The surface this minibinder covered had two parts: a helical patch of hydrophobic side chains bordered by arginines, and an exposed strand edge lying beside another helix. Both belonged to our target, a FecR family protein from Siphonobacter.

Here is the target: MDYSAYGADDFLRDASFRRWVLKTASGDEQFFWDNYYLRQPAQQAEMDRAAAWIRDFRSAYNEISEEEIDGEVDRLVASARGTRKPFFRIAWGAAAAVVLTAGLFWWTQRPARVQPVAVVTGEKGLKEHAYLEKKNSSAKPMLLTLDDKSSVLLQPNSRIVVGKSKGTGKREVFLDGEAFFEVRKDPANPFYVYTQGLVARVLGTSFSVASRNKIVTVTVKTGKVSVFPDEEAASASGVVLTPNQRLTFREQQMTFSKIEDAEELTMPIQQLSFDFRRTPLSEVFAALEKAYGIPIRYDKELLGRCQLTALLGDEPLPEKLNLISRTMELDYTLSSSEIVIRGTGCKQLIPLNHTTSNP

And here is the 82-residue starting binder: MKVEEYPADSAEDAKMLRKILFRLMQEKYPGAEPDYSIAPGPTSVDAPGFIIHLNLYKDDKLVARIRIQRKDGKWYVYLELF

In silico complex, binder last:
Amino acid sequence: MDYSAYGADDFLRDASFRRWVLKTASGDEQFFWDNYYLRQPAQQAEMDRAAAWIRDFRSAYNEISEEEIDGEVDRLVASARGTRKPFFRIAWGAAAAVVLTAGLFWWTQRPARVQPVAVVTGEKGLKEHAYLEKKNSSAKPMLLTLDDKSSVLLQPNSRIVVGKSKGTGKREVFLDGEAFFEVRKDPANPFYVYTQGLVARVLGTSFSVASRNKIVTVTVKTGKVSVFPDEEAASASGVVLTPNQRLTFREQQMTFSKIEDAEELTMPIQQLSFDFRRTPLSEVFAALEKAYGIPIRYDKELLGRCQLTALLGDEPLPEKLNLISRTMELDYTLSSSEIVIRGTGCKQLIPLNHTTSNP
Amino acid sequence: MKVEEYPADSAEDAKMLRKILFRLMQEKYPGAEPDYSIAPGPTSVDAPGFIIHLNLYKDDKLVARIRIQRKDGKWYVYLELF
Repeated sequence: MDYSAYGADDFLRDASFRRWVLKTASGDEQFFWDNYYLRQPAQQAEMDRAAAWIRDFRSAYNEISEEEIDGEVDRLVASARGTRKPFFRIAWGAAAAVVLTAGLFWWTQRPARVQPVAVVTGEKGLKEHAYLEKKNSSAKPMLLTLDDKSSVLLQPNSRIVVGKSKGTGKREVFLDGEAFFEVRKDPANPFYVYTQGLVARVLGTSFSVASRNKIVTVTVKTGKVSVFPDEEAASASGVVLTPNQRLTFREQQMTFSKIEDAEELTMPIQQLSFDFRRTPLSEVFAALEKAYGIPIRYDKELLGRCQLTALLGDEPLPEKLNLISRTMELDYTLSSSEIVIRGTGCKQLIPLNHTTSNP
Repeated sequence: MKVEEYPADSAEDAKMLRKILFRLMQEKYPGAEPDYSIAPGPTSVDAPGFIIHLNLYKDDKLVARIRIQRKDGKWYVYLELF
């Protein structure tokens, strides 16, 4: 490649040049660029300008990214060593397993009936294997992030018990009170909300459940919710609710209706959507605050005027925040009662050592 | 429309290039308004099932767009000038 016609933009486009500036080049690349730089004084100004762009942004960015990159590498290494090693020990065990399974198959000869899966776990059974119990005694919503990355917006005077899902093939919670659920899509592990008398089953939807005074109400925002009485335990006879439908369960009776008036909804998230078009982050965060009732703290002068164009759907709130944050290169801390956003903003930074040509 | 292609070694290199190009375009178009756009599309480095655009608007007209794309296992940053 003839570099004699390169401007700073052309050097920036060259991946070998970037590796040289970042000290990640091979020995041959390092030798080439070191010599080229020394032997081509006509190109040094353009090379210095491109290098300054890379170093200035690397310095600001890498303080955060180095920590993030190290974490990603550790996660990948742990993943690679995880459960794969059992495969090698199976080479001899596979032959024995075949013989044992064949013999067991002939010996048993019993009907190959599908055993009913243990169907409905009451609150008592769920508590024995719960990993989380929370009661919201405050006057404000409480945000909970579950192991499966689903989120629960637990309303005041409400309580939730969350069961362990590892190795069970299902995700289970018990609710007393009112909550809004944003369930991560995972059809292989259905999500169950147990109440007093009613069970809601979903694969990945957004919906509310209110269980108060022996009345259970299920309202669907997105997706499909199967609803059935406790006594019909894992029966295929459950009722399917679709968006904008509501089921009320009282005294063993189900009543179906459509939501015709927004005043029938108790939580702003049930009726709000997130279609942002060149929308300042101040308005984006205000909309999320209004919907979830969880304060969002950020530097408004630095971030508030940065614009976002996005259609956010029914993904859980943490996934919404991840999408915004990755897109706009923000960082956030999420708690049950607040969200803190950090970032450098969208305005041009003044470089420390800057040699750009003026227009 | 002019399209400039910047090959990248990794997702991180692509993100760095995107930031650099965005700042350079803000210098080229003083007073332009930046916009971060998420649209349905091929999986990006930032989000599965989405494509991320960094846009610059001057007088409500799009003047520059920067996106990251993965093609045949390689990363690219595209600068589109309007």

Every verdict on binding came from evaluating predicted structures, so neither structures nor outcomes were measured. Each variant was ranked against the baseline, the best design up to that point.

## Trial 1: Positions 24 and 36

We began with Leu24Arg and Tyr36Asp in the binder, and predicted affinity was lower. Leu24 had rested against target Trp53. Tyr36 had paired its backbone with the target strand while lying against target Thr327, Met328 and Cys346. The variant could not be placed reliably, but charges probably suited these largely nonpolar sites poorly.

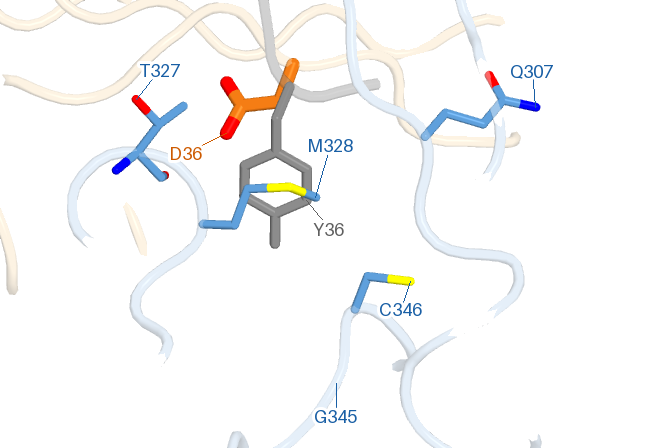
Tyr36Asp overlaid on the baseline pose, with the old side chain gray, the new one orange, and target residues, including Thr327, Met328 and Cys346, blue. Throughout, dashed lines are the polar contacts of just the one model drawn; the text goes by what most predictions agree on, which may be fewer bonds.

## Trial 2: Positions 18 and 20

Arg18Met with Ile20Ser was predicted to impair binding severely. Binder Arg18 had formed a salt bridge with target Glu329, and Ile20 had nestled among target Leu12, Trp53, Ile54 and Phe57. No dependable pose emerged. A small, polar serine would plausibly leave that hydrophobic patch unfilled, though either change could have contributed.

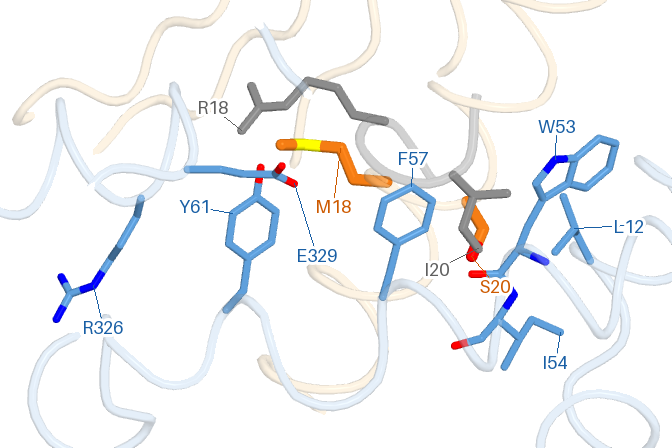
Ile20Ser and Arg18Met, with target Leu12, Trp53, Ile54, Phe57 and Glu329.

## Trial 3: Positions 26 and 37

Next came Gln26Ala and Ser37Tyr, together predicted to be neutral, so the baseline stayed. Gln26 had only grazed target Gln348, and tyrosine met target Thr309 as serine had. The pose shifted: binder Glu33 gained a hydrogen bond to target Gln307, perhaps offsetting the lost salt bridge of binder Arg18.

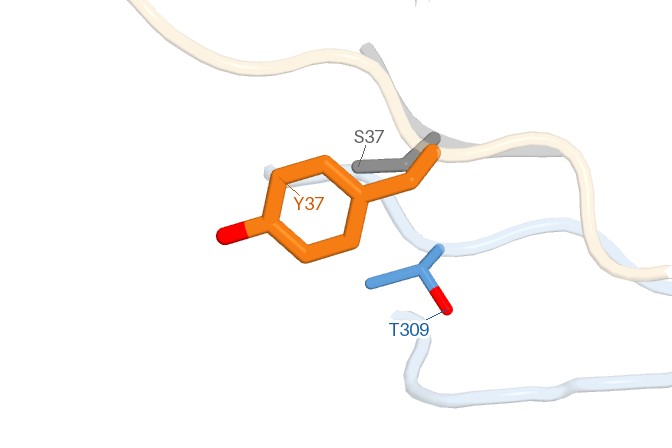
Ser37Tyr beside target Thr309.

## Trial 4: Positions 13 and 23

With Asp13Leu and Arg23Leu, the modelled interaction got much weaker. Binder Asp13 had paired with target Arg18, while Arg23 had lain along target Phe57, Gln348 and Leu349. Leucine cannot form a salt bridge, which may explain the loss, although the changes were not separated and the new pose was uncertain.

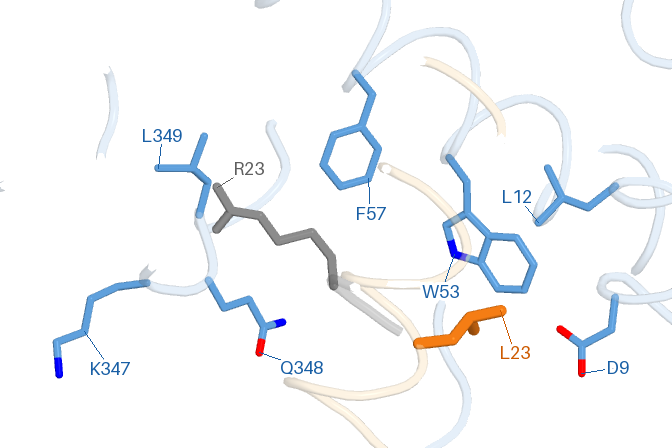
Arg23Leu overlaid on the baseline pose, near target Phe57, Gln348 and Leu349.

## Trial 5: Position 35

Asp35Thr, on its own, was predicted to be deleterious. The aspartate had sat against target Arg278 and hydrogen-bonded to target Thr309. The binder now adopted a different pose, with threonine just brushing target Thr255. That suggested the aspartate helped hold the binder's strand in place.

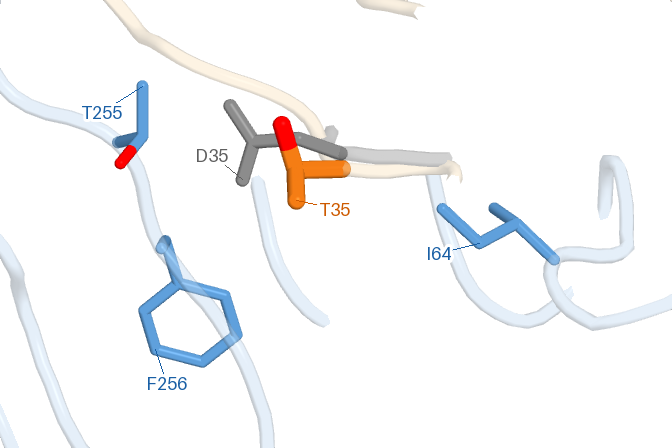
Asp35Thr with the old binder overlaid on the new pose, near target Ile64, Thr255 and Phe256.

## Trial 6: Positions 24 and 35

Combining Leu24Met with Asp35Thr gave what was expected to be a far weaker binder. It had no trustworthy pose. Since the drop exceeded that for Asp35Thr alone, flexible methionine may have been a poor substitute for leucine against target Trp53.

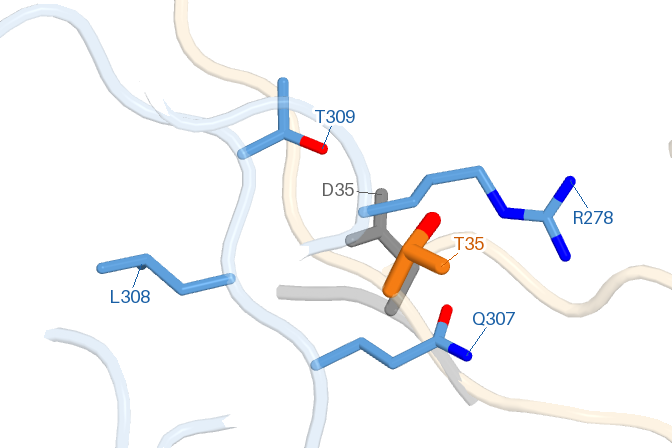
Asp35Thr overlaid on the baseline pose, with target Arg278, Gln307, Leu308 and Thr309.

## Trial 7: Positions 6 and 33

After Tyr6Ser and Glu33Tyr, predicted affinity was far lower. Tyr6 had leaned on target Leu12 and Arg13, hydrogen-bonding to the latter, whereas Glu33 had scarcely reached the target. Losing the ring at position 6 seemed the likelier cause, but the variant's placement was too uncertain to tell.

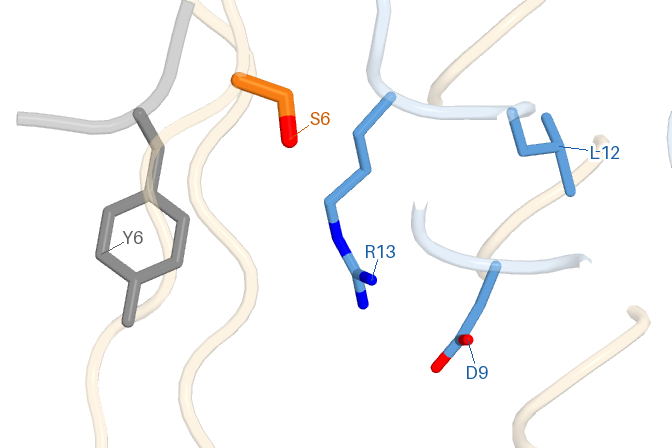
Tyr6Ser with target Asp9, Leu12 and Arg13.

## Trial 8: Positions 11 and 19

Ala11Glu and Lys19Arg, both in the binder's helix, were predicted to improve binding and entered the baseline. Position 11 made no lasting contact either way. Arginine kept lysine's contact with target Phe57 and its salt bridge to target Glu329, while trading contact with target Tyr61 for a hydrogen bond to target Gln348. Neither change could be credited alone.

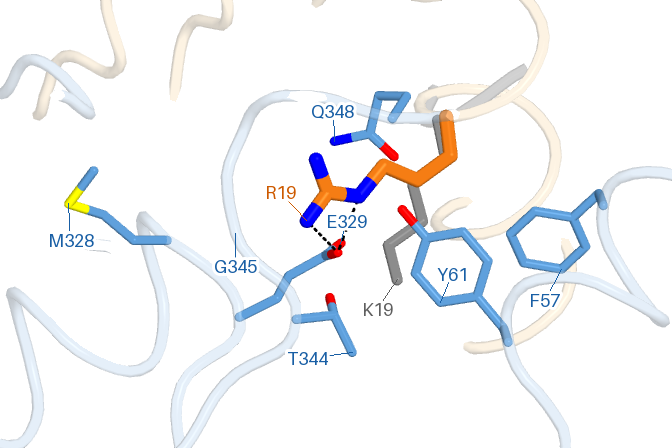
Lys19Arg among target Phe57, Tyr61, Glu329 and Gln348.

## Trial 9: Positions 37 and 51

With Ser37Ala and Ile51Glu, the modelled interaction got much stronger, and both were carried forward. Local contacts did not explain it: alanine still touched target Thr309, and position 51 had no steady partner. Elsewhere, binder Glu11 reached target Arg326, and binder Arg18 gained a hydrogen bond to the backbone of target Thr327, so the effect may have been indirect.

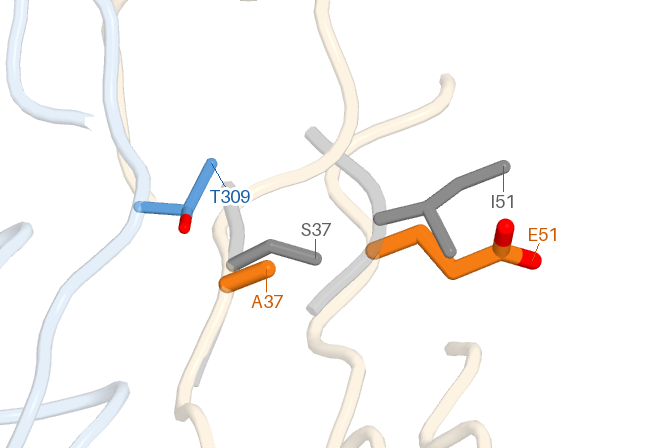
Ser37Ala and Ile51Glu, with target Thr309.

## Trial 10: Positions 10 and 11

Ser10Asn and Glu11Ala left predicted affinity about the same and were not kept. Loop position 10 had no stable contact before or after. Alanine gave up the salt bridge Glu11 had formed with target Arg326, suggesting that this pairing was dispensable.

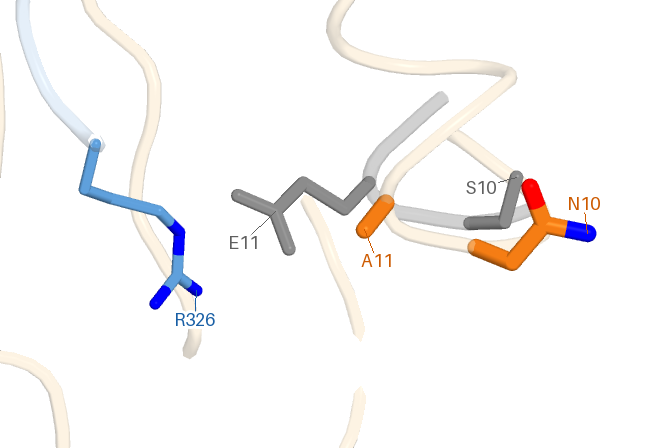
Glu11Ala and Ser10Asn, with target Arg326.

## Trial 11: Positions 20 and 46

The pair Ile20Val and Asp46Ser was predicted to impair binding. Valine, one carbon smaller, still reached target Leu12 and Trp53 but lost Ile54, and binder Met16 came away from target Leu22. Loop position 46 had no steady partner in either design, so poorer filling of the hydrophobic patch was the likelier explanation.

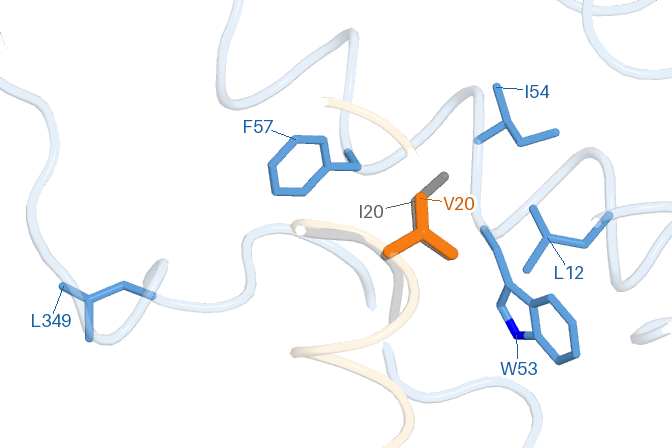
Ile20Val facing target Leu12, Trp53, Ile54 and Phe57.

## Trial 12: Positions 19 and 23

Arg19Lys with Arg23Val was predicted to be neutral, and the baseline held. Lysine preserved the contact with target Phe57 and the salt bridge to target Glu329. At position 23, valine exchanged target Leu349 for Gln348 and Leu352. Apparently neither site strictly needed arginine.

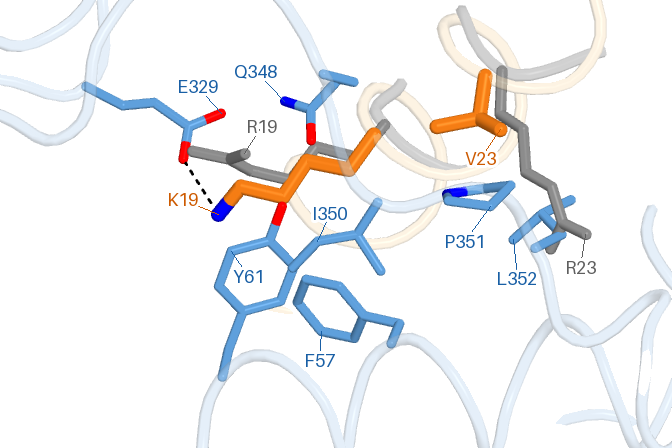
Arg19Lys and Arg23Val, with target Phe57, Glu329, Gln348 and Leu352.

## Trial 13: Positions 5 and 19

The variant carrying Glu5Asn and Arg19Lys was expected to bind about as well as the baseline, and was set aside. Position 5 lost its backbone hydrogen bond to target Arg13, seemingly at little cost. Lysine again met target Phe57 and Glu329, consistent with either long, positive side chain serving there.

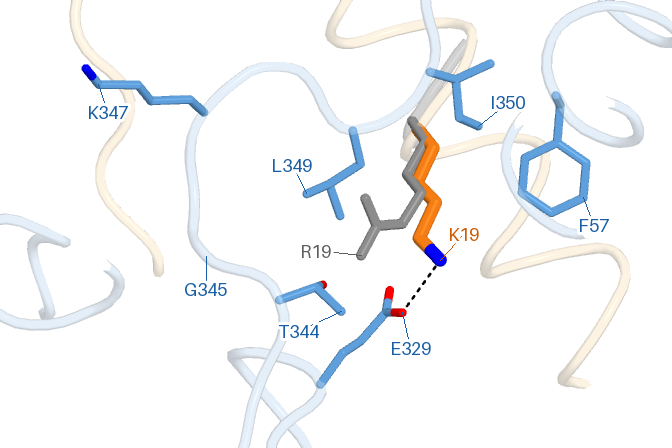
Arg19Lys near target Phe57, Glu329, Thr344 and Leu349.

## Trial 14: Positions 35 and 36

Asp35Tyr and Tyr36Gln, neighbours on the binder's pairing strand, were predicted to be strongly deleterious. Tyrosine at 35 stayed against target Arg278 but lost aspartate's hydrogen bonds to target Thr309. Glutamine at 36 gained a hydrogen bond to target Thr327, yet lost backbone pairing with target Gln307 and contact with target Cys346. Together they probably loosened the junction between the strands.

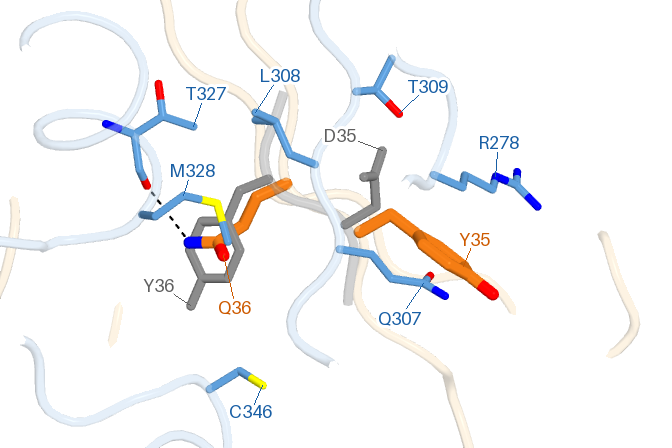
Tyr36Gln and Asp35Tyr, with target Arg278, Gln307, Thr309, Thr327 and Met328.

## Trial 15: Position 42

Pro42Ile was predicted to be beneficial and joined the baseline. This loop proline had made no persistent contact, and isoleucine only skimmed target Leu323, while binder Phe50 lost that same partner. The contacts offered little explanation; removing proline's backbone constraint may have let the loop settle differently.

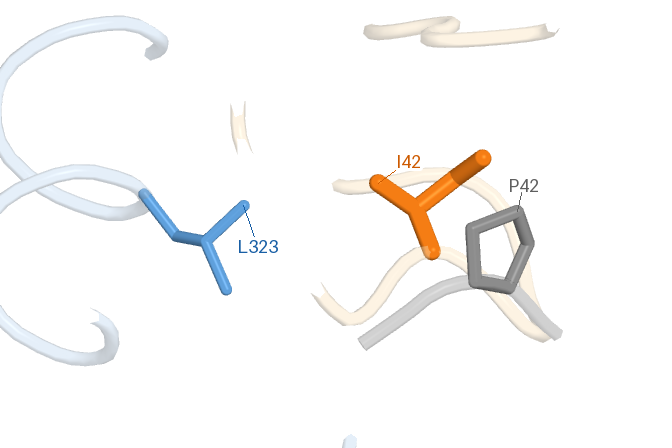
Pro42Ile beside target Leu323.

## What the predictions favored

The best design overall carried Ala11Glu, Lys19Arg, Ser37Ala, Pro42Ile and Ile51Glu, and its predicted affinity was far higher than the starting binder's.

Here is its sequence: MKVEEYPADSEEDAKMLRRILFRLMQEKYPGAEPDYAIAPGITSVDAPGFEIHLNLYKDDKLVARIRIQRKDGKWYVYLELF

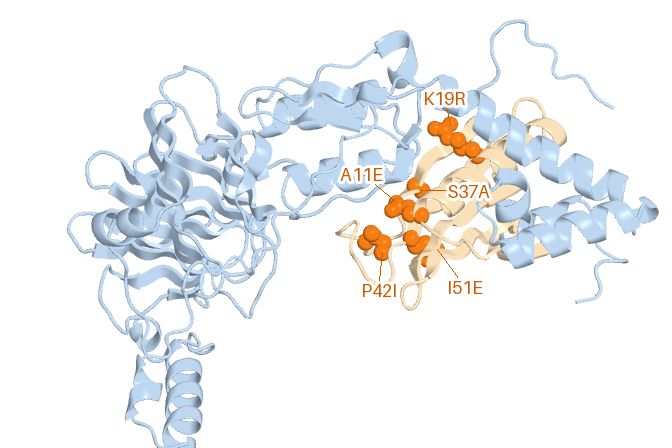
The whole final complex, with the target pale blue, the binder pale orange, and side chains that differ from the start as orange spheres.

So what did this target want? On the helical patch, the predictions favored hydrophobic bulk from the binder: isoleucine at 20, leucine at 24 and tyrosine at 6, around target Leu12 and Trp53. Along the strand edge, they favored backbone pairing through binder Tyr36 and Ile38, with a ring at 36 and an aspartate at 35 hydrogen-bonding to target Thr309.

Complementary charges surrounded these anchors: binder Asp13 faced target Arg18, while binder Arg18 and either arginine or lysine at 19 faced target Glu329. Alanine at 37 with glutamate at 51, and isoleucine at 42, were also favored, for less evident reasons.

The predictions argued against shrinking or charging the hydrophobic anchors, replacing binder Asp35, or stripping the charge from binder Asp13. Of those warnings, only the one for Asp35 rested on a change tested alone.